Student: How does a binder grip a site made of serine-rich loops, basic side chains and a few aromatic rings? The target is an NlpC/P60 domain-containing protein from Portibacter.

Target: MESDTERSDRQKRKRIIKTAQKYIGTKYRTGGKTPRGFDCSGFSSYVFSKNNIKLGANSSSQSLQGHPVKIKDLQPGDLIFFGSKKRINHVGIVTKQSRKELRMIHASSSRGIIEEDITNSSYWQKRIVGGRRVI

Starting minibinder: GWREMFREFLGVEPETEEGRELERLFRQWYYTAYDEAHAELYQEFLEEYGTDDVEMFEEYLERHMEEELRKVMKELYEEMMEEFERRRRRR

The predicted pose of the binder on its target:
């Protein structure tokens, strides 16, 4: 039997993903935190604020919130973080995780808000730092 | 843009069948390199100037982006070509 907490979390995850998908195609803007344009952490912050979850102002602070989640255990609505040289510089919102597929919605400086499959992306896979669950 | 860089890096006209397949991968690679270059320049800007002023950063980008983008594309070139060869082997 699913607990009330488990049902609430599942519903919250669905709302977060629906909110995030609404903004696919929105432009990238350095320092952007609104639908007039987002950067990566501004996008995650905005989506989560619409669902009554406050995130830190940048990807580094967001990477310390909630509790850590192994990549294989990510669920829709979890955050995934990327970096190089031991520095967090990017965040996405996980939309799918399975044995065969890992997907996120994120702000690309060249392409705006996009959803992309990173399962076989050498670039993204090499740069994964970790996941966080803030739900 | 990416077409000029495509010809510069690869020397292949995009209108052949092989060129069109490589073009699609190159476009993806170009945008990935752009995103990385942008992120690296922003980090360098913050460290050098101690500010997150957007106008100053846009000026910094204007001065440095072409060079950084070419550098990042060269760094990622072998990774892109390995992916292209892997995709062709699956067929």
């Amino acid at each position: 039997m699913e607990s009330d907490t488990e049902r609430s979390d599942r519903q919250k995850r669905k709302r977060i993903i629906k909110t995030a998908q609404k903004y696919i195609g929105t432009k990238y803007r350095t320092g952007g935190k609104t639908p007039r344009g987002f950067d990566c952490s501004g996008f995650s912050s905005y989506v989560f604020s619409k669902n009554n979850i406050k995130l830190g102002a940048n990807s580094s602070s967001q990477s310390l919130q909630g509790h850590p989640v192994k990549i294989k255990d990510l669920q829709p609505g979890d955050l995934i973080f990327f970096g190089s040289k031991k520095r967090i510089n990017h965040v996405g919102i996980v939309t799918k995780q399975s044995r065969k597929e890992l997907r996120m919605i994120h702000a690309s400086s060249s392409r705006g808000i996009i959803e992309e499959d990173i399962t076989n992306s050498s670039y993204w896979q090499k740069r994964i730092v970790g996941g966080r669950r803030v739900i | 843009g990416w077409r000029e860089m495509f010809r510069e890096f690869l020397g292949v006209e995009p209108e052949t069948e092989e060129g069109r397949e490589l073009e699609r991968l190159f476009r993806q690679w170009y945008y990935t390199a752009y995103d990385e270059a942008h992120a690296e320049l922003y980090q360098e800007f913050l460290e050098e100037y101690g500010t997150d002023d957007v106008e100053m950063f846009e000026e910094y980008l204007e001065r440095h982006m072409e060079e950084e983008l070419r550098k990042v594309m060269k760094e990622l070139y072998e990774e892109m070509m390995e992916e292209f060869e892997r995709r062709r082997r699956r067929r």

Tutor: It needs hydrogen bonds and complementary charges as well as packing. Initially, binder D35 hydrogen-bonds to target S108, S109 and S110, while binder E36 and E79 pair with target R127 and K126. All structures and outcomes here are predictions, untested by experiment.

Student: Round one changes E to L at position 21, W to Y at 29 and Q to R at 43. Only Q43 touches the target, at R87. Is predicted binding better or worse?

Tutor: Better, so all three carry forward. Y29 lies against target Y123 and hydrogen-bonds to its backbone, a plausible gain, although R43 puts like charge near target R87.

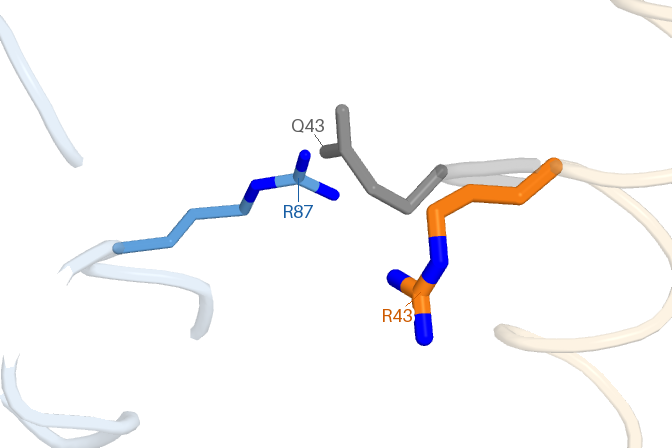
Q to R at position 43 beside target R87, with the old side chain gray, the new orange and target residues blue. The close-ups each come from a single predicted structure, whose polar contacts are dashed; some don't hold up in repeat predictions, and the text doesn't count them.

Student: Next come Q to D at position 28, Y to P at 31 and L to I at 46. Only Y31 makes contact, with target S110 and R111. Is modelled binding worse than for the best design so far?

Tutor: Yes, far worse. P31 keeps those contacts, but proline lacks a backbone NH and probably strains the binder's second helix.

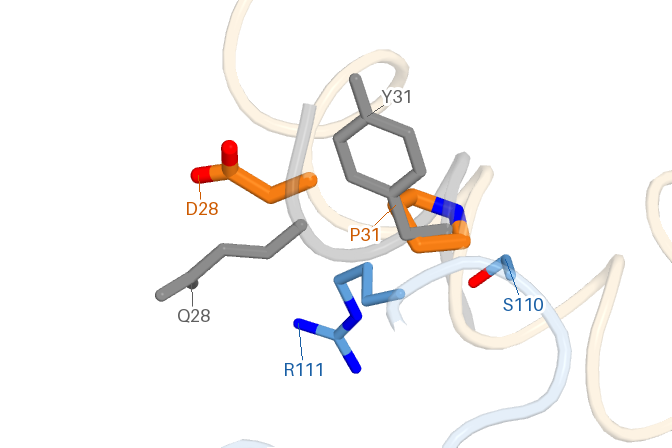
Y to P at position 31 and Q to D at 28, with target S110 and R111.

Student: Evaluate Y to Q at position 29, R to Y at 43 and R to S at 86. Their target neighbors are Y123, R87, and N120 with S122, respectively.

Tutor: A far worse predicted binder. Y43 hydrogen-bonds to target R87, but Q29 and S86 disengage and the binder shifts. No single substitution can take the blame.

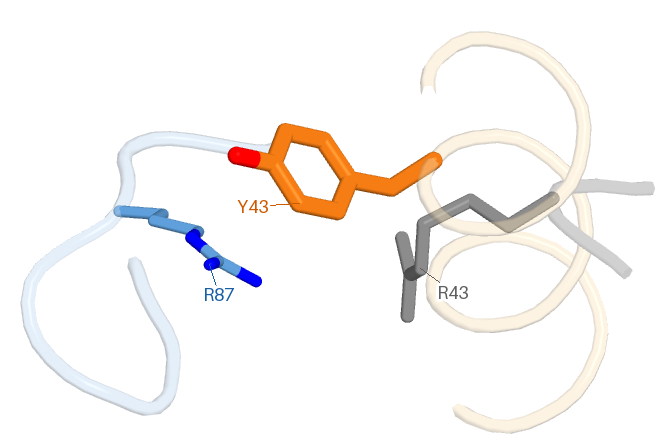
R to Y at position 43, with target R87.

Student: Would Y to P at position 31 alone, beside target S110 and R111, bind less well?

Tutor: Yes, far less well in the model. Those contacts persist, though binder D35 loses its salt bridge to target R111. Proline alone does the damage, presumably by disturbing the helix.

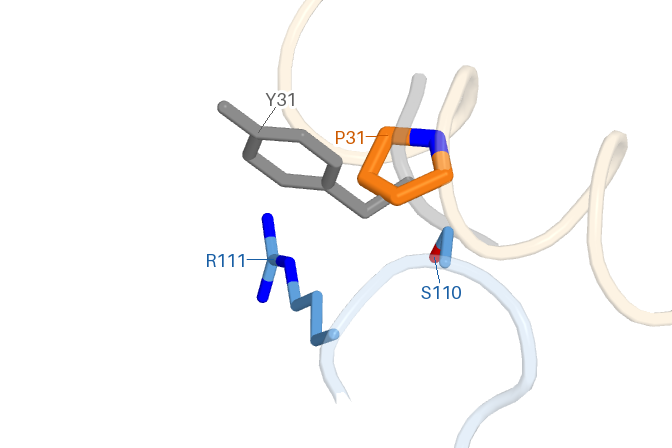
Y to P at position 31, with target S110 and R111.

Student: Is Y to W at position 29, against target Y123, better or worse?

Tutor: Worse, by prediction. Tryptophan makes no lasting contact, which suggests that tyrosine's fit and hydrogen bond contribute to round one's gain.

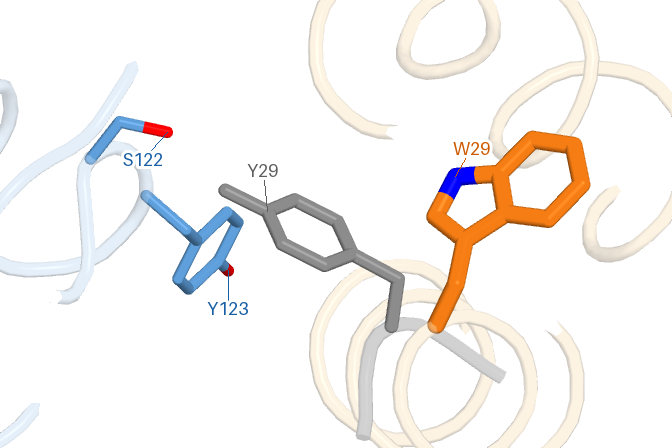
Y to W at position 29, with target S122 and Y123.

Student: Take E to D at position 79, E to L at 82 and R to Q at 86. The glutamates pair with target R127 and K126, and the arginine bonds to target N120 and S122. Is this worse?

Tutor: Yes, computed binding is worse. D79 pairs with both basic residues, but L82 and Q86 only graze the target. Their lost polar contacts may be responsible.

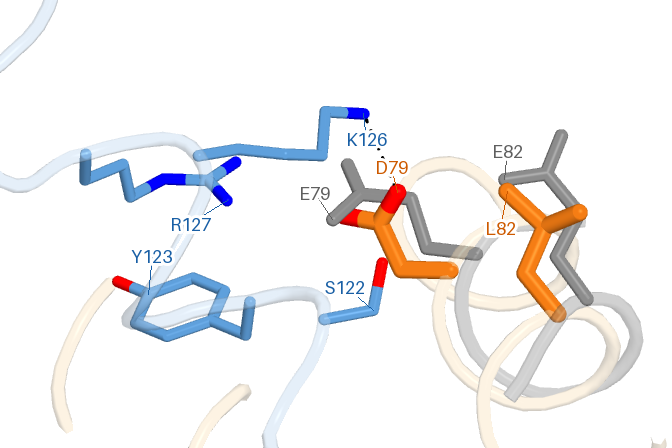
E to D at position 79 and E to L at 82, with target S122, K126 and R127.

Student: Evaluate E to Q at position 79, the partner of target R127: better, worse or equivalent?

Tutor: Far worse, the model says. Q79 touches target S122 and hydrogen-bonds to K126, but its salt bridge disappears, as does binder E82's. Negative charge seems important beside this basic patch.

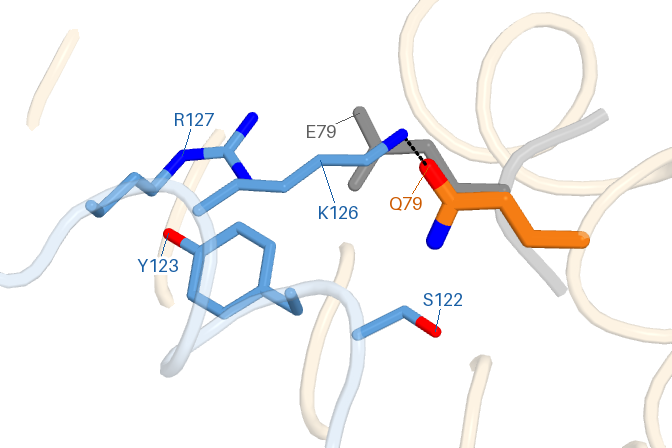
E to Q at position 79, with target S122, K126 and R127.

Student: Would T to H at position 32, which rests on target Y123, bind less well?

Tutor: No, it is predicted to bind better and becomes the best design so far. H32 reaches both Y123 and W124 on the target, and binder E36 regains its salt bridge to target R127. The larger, flat ring probably suits this aromatic patch.

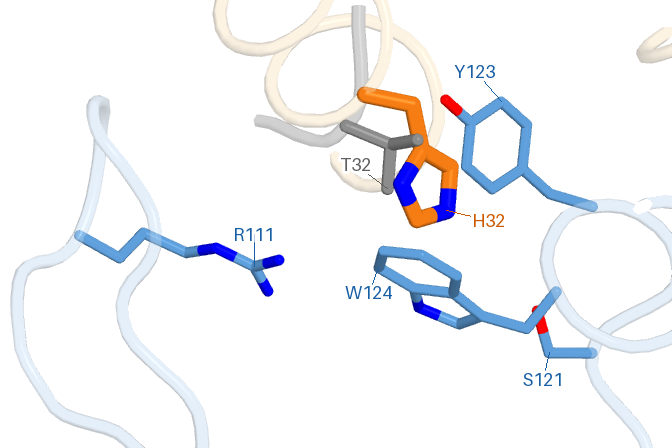
T to H at position 32, with target Y123 and W124.

Student: What about Q to D at position 28, A to Q at 39 and E to M at 58, none currently in steady contact? Better or worse?

Tutor: Neither; predicted binding is about the same, and they are not kept. Q39 hydrogen-bonds to the backbone of target N89 without evident net benefit.

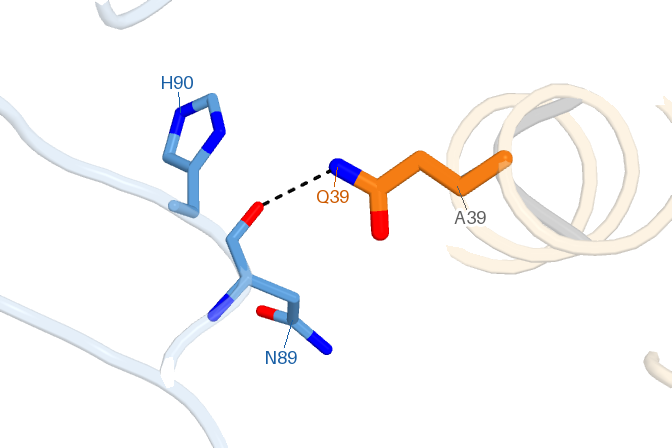
A to Q at position 39, with target N89 and H90.

Student: This round repeats Q to D at position 28 and A to Q at 39, adding R to K at 87, where the binder bonds to target N120's backbone. Is it worse?

Tutor: No, modelled binding improves, and all three carry forward. K87 keeps that bond and Q39 again reaches target N89. The contacts don't explain the difference from the previous round.

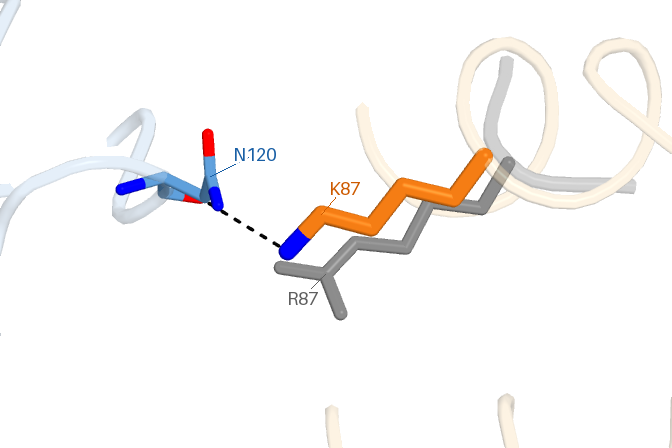
R to K at binder position 87, with target N120.

Student: Evaluate Y to F at position 42, R to L at 86 and K to R at 87, which contact target T30, S122 and N120, respectively.

Tutor: Equivalent in prediction, so nothing is adopted. Binder F42 and R87 preserve their contacts while L86 loses its own, suggesting the bond to target S122 is dispensable in this combination.

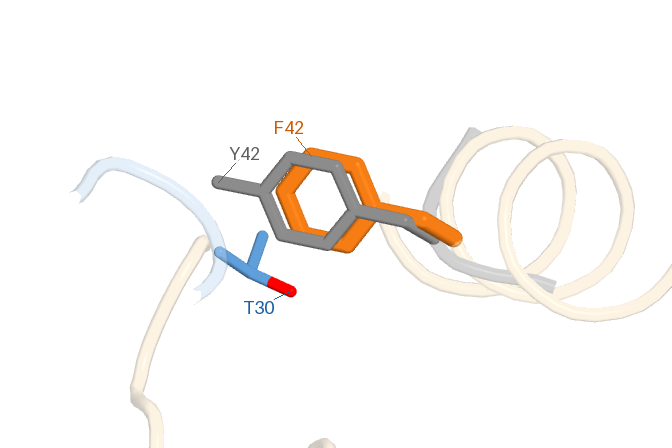
Y to F at position 42, with target T30.

Student: Would Q to R at position 39, now bonded to target N89's backbone, bind less well?

Tutor: No, about as well in the model; Q39 stays. Arginine leans against N89 instead, so that hydrogen bond appears replaceable.

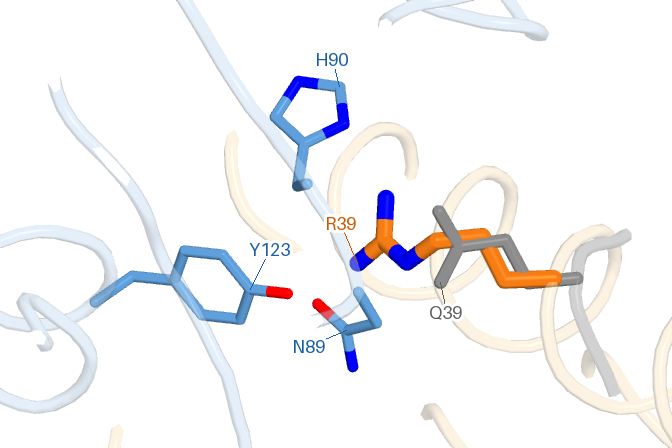
Q to R at position 39, with target N89, H90 and Y123.

Student: Is E to H at position 83, which touches target S122, better or worse?

Tutor: Predicted binding is worse. H83 keeps that contact and bonds to target N120's backbone, while binder K87 loses its bond there. That exchange, or the lost negative charge, may be the cost.

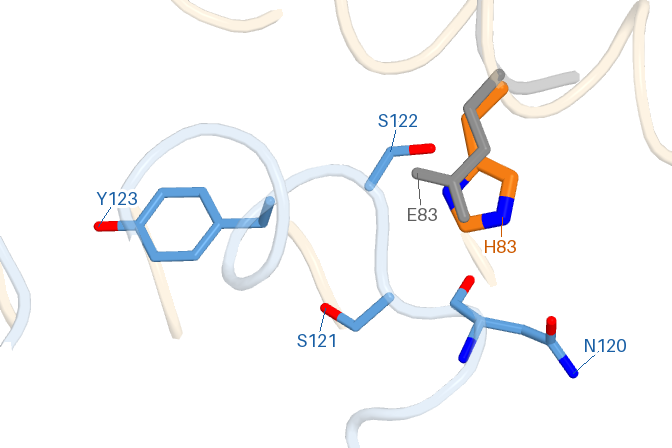
E to H at position 83, with target N120 and S122.

Student: Consider Y to F at position 31, H to D at 32 and Y to A at 42. These meet target R111, Y123 with W124, and T30. Is the variant worse?

Tutor: Yes, far worse, as computed. F31 retains its contact, but D32 misses target W124, A42 disengages, and binder E36 loses its salt bridge. Reduced packing is a likely contributor, though no substitution is isolated.

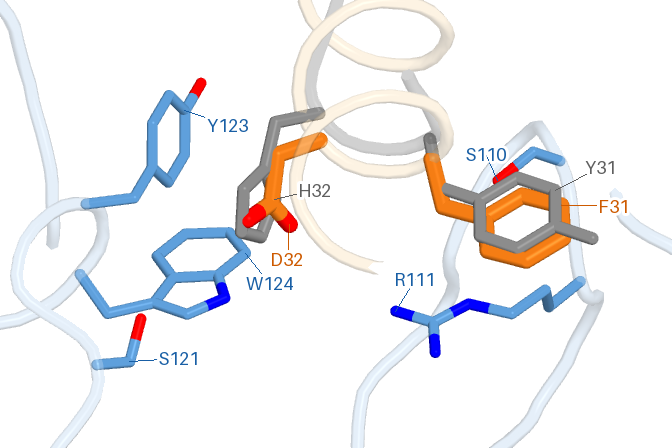
H to D at position 32 and Y to F at 31, with target R111, Y123 and W124.

Student: Evaluate Q to K at position 39, F to L at 57 and E to K at 83, which contact target N89, T30 and S122.

Tutor: A far worse predicted binder, although those contacts survive. K83 bonds to target N120 as binder K87 lets go, echoing H83. Extra positive charge near a basic site may also hurt.

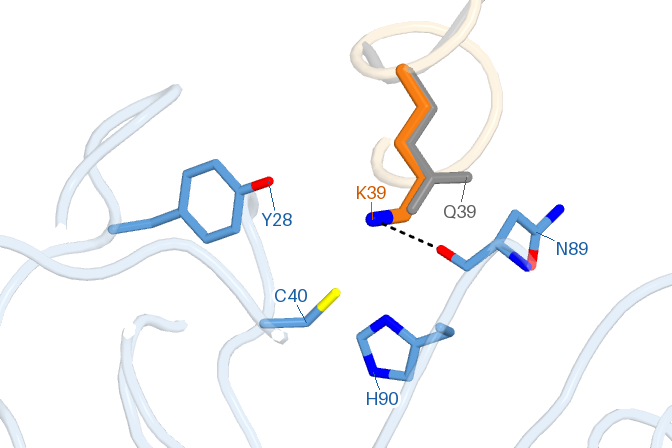
Q to K at position 39, with target N89 and H90.

Student: Now Y to R at position 29, D to H at 35 and E to W at 36. Y29 and E36 touch target Y123, E36 also pairs with target R127, and D35 holds the three serines. Would this bind less well?

Tutor: Yes, predicted binding is far weaker. The binder cannot be placed reliably, so new contacts are unknown. Losing the carboxylates' hydrogen bonds is one plausible cause.

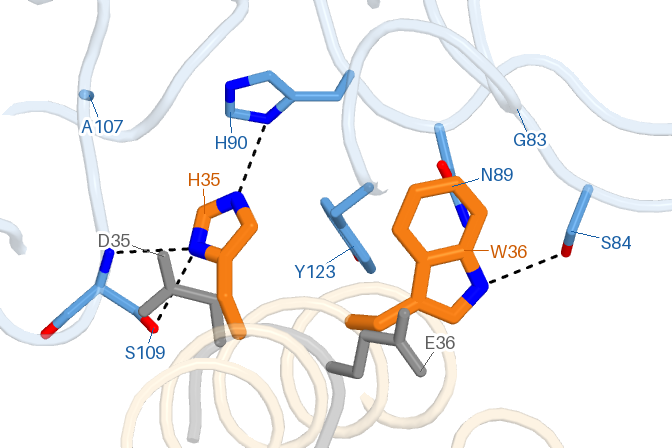
D to H at position 35 and E to W at 36, with target H90, S109 and Y123.

Student: Is Y to Q at position 42, against target T30, better or worse?

Tutor: Neither; expected binding is similar, and Y42 stays. Glutamine merely brushes T30, so a ring seems optional here.

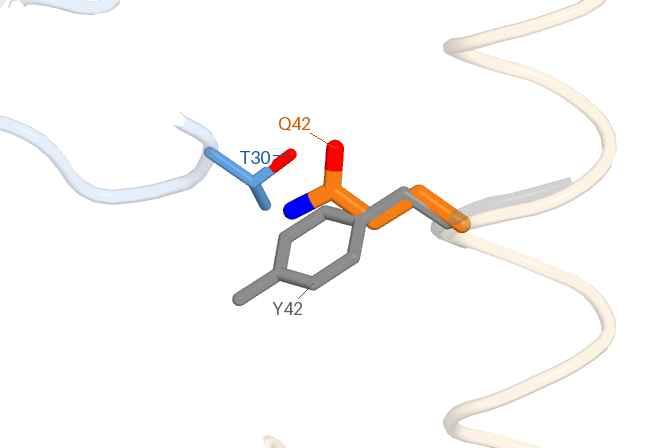
Y to Q at position 42, with target T30.

Student: Which design is best overall?

Tutor: Round ten's, predicted to bind far better than the start. It carries L21, D28, Y29, H32, Q39, R43 and K87.

Final design: GWREMFREFLGVEPETEEGRLLERLFRDYYYHAYDEAHQELYREFLEEYGTDDVEMFEEYLERHMEEELRKVMKELYEEMMEEFERKRRRR

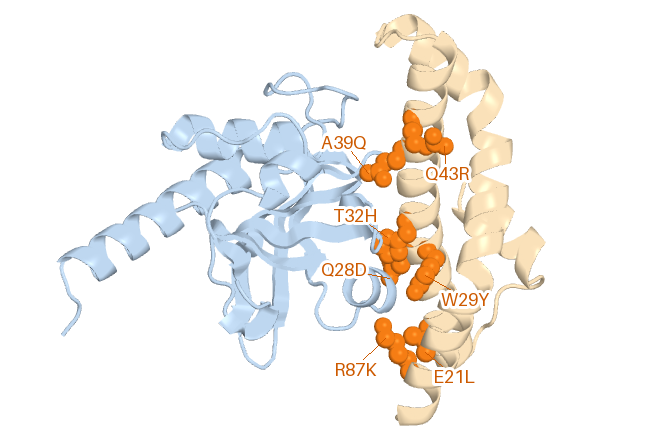
The final complex, with the target pale blue, the binder pale orange and side chains that differ from the start as orange spheres.

Student: What does this target want from a binder?

Tutor: The predictions favor tyrosine at binder position 29 against target Y123, histidine at 32 across target Y123 and W124, and an acid at 79 facing target K126 and R127. Glutamate is preferred to histidine at 83. Single substitutions support each of these.

Binder D35 at the serines and E36 beside target Y123 and R127 also look central, though that rests on contacts and a combined change. Positions 39 and 42 tolerate some variety. Avoid proline at 31 and neutralizing 79, and be wary of removing several interface contacts together or adding lysines at 39 and 83.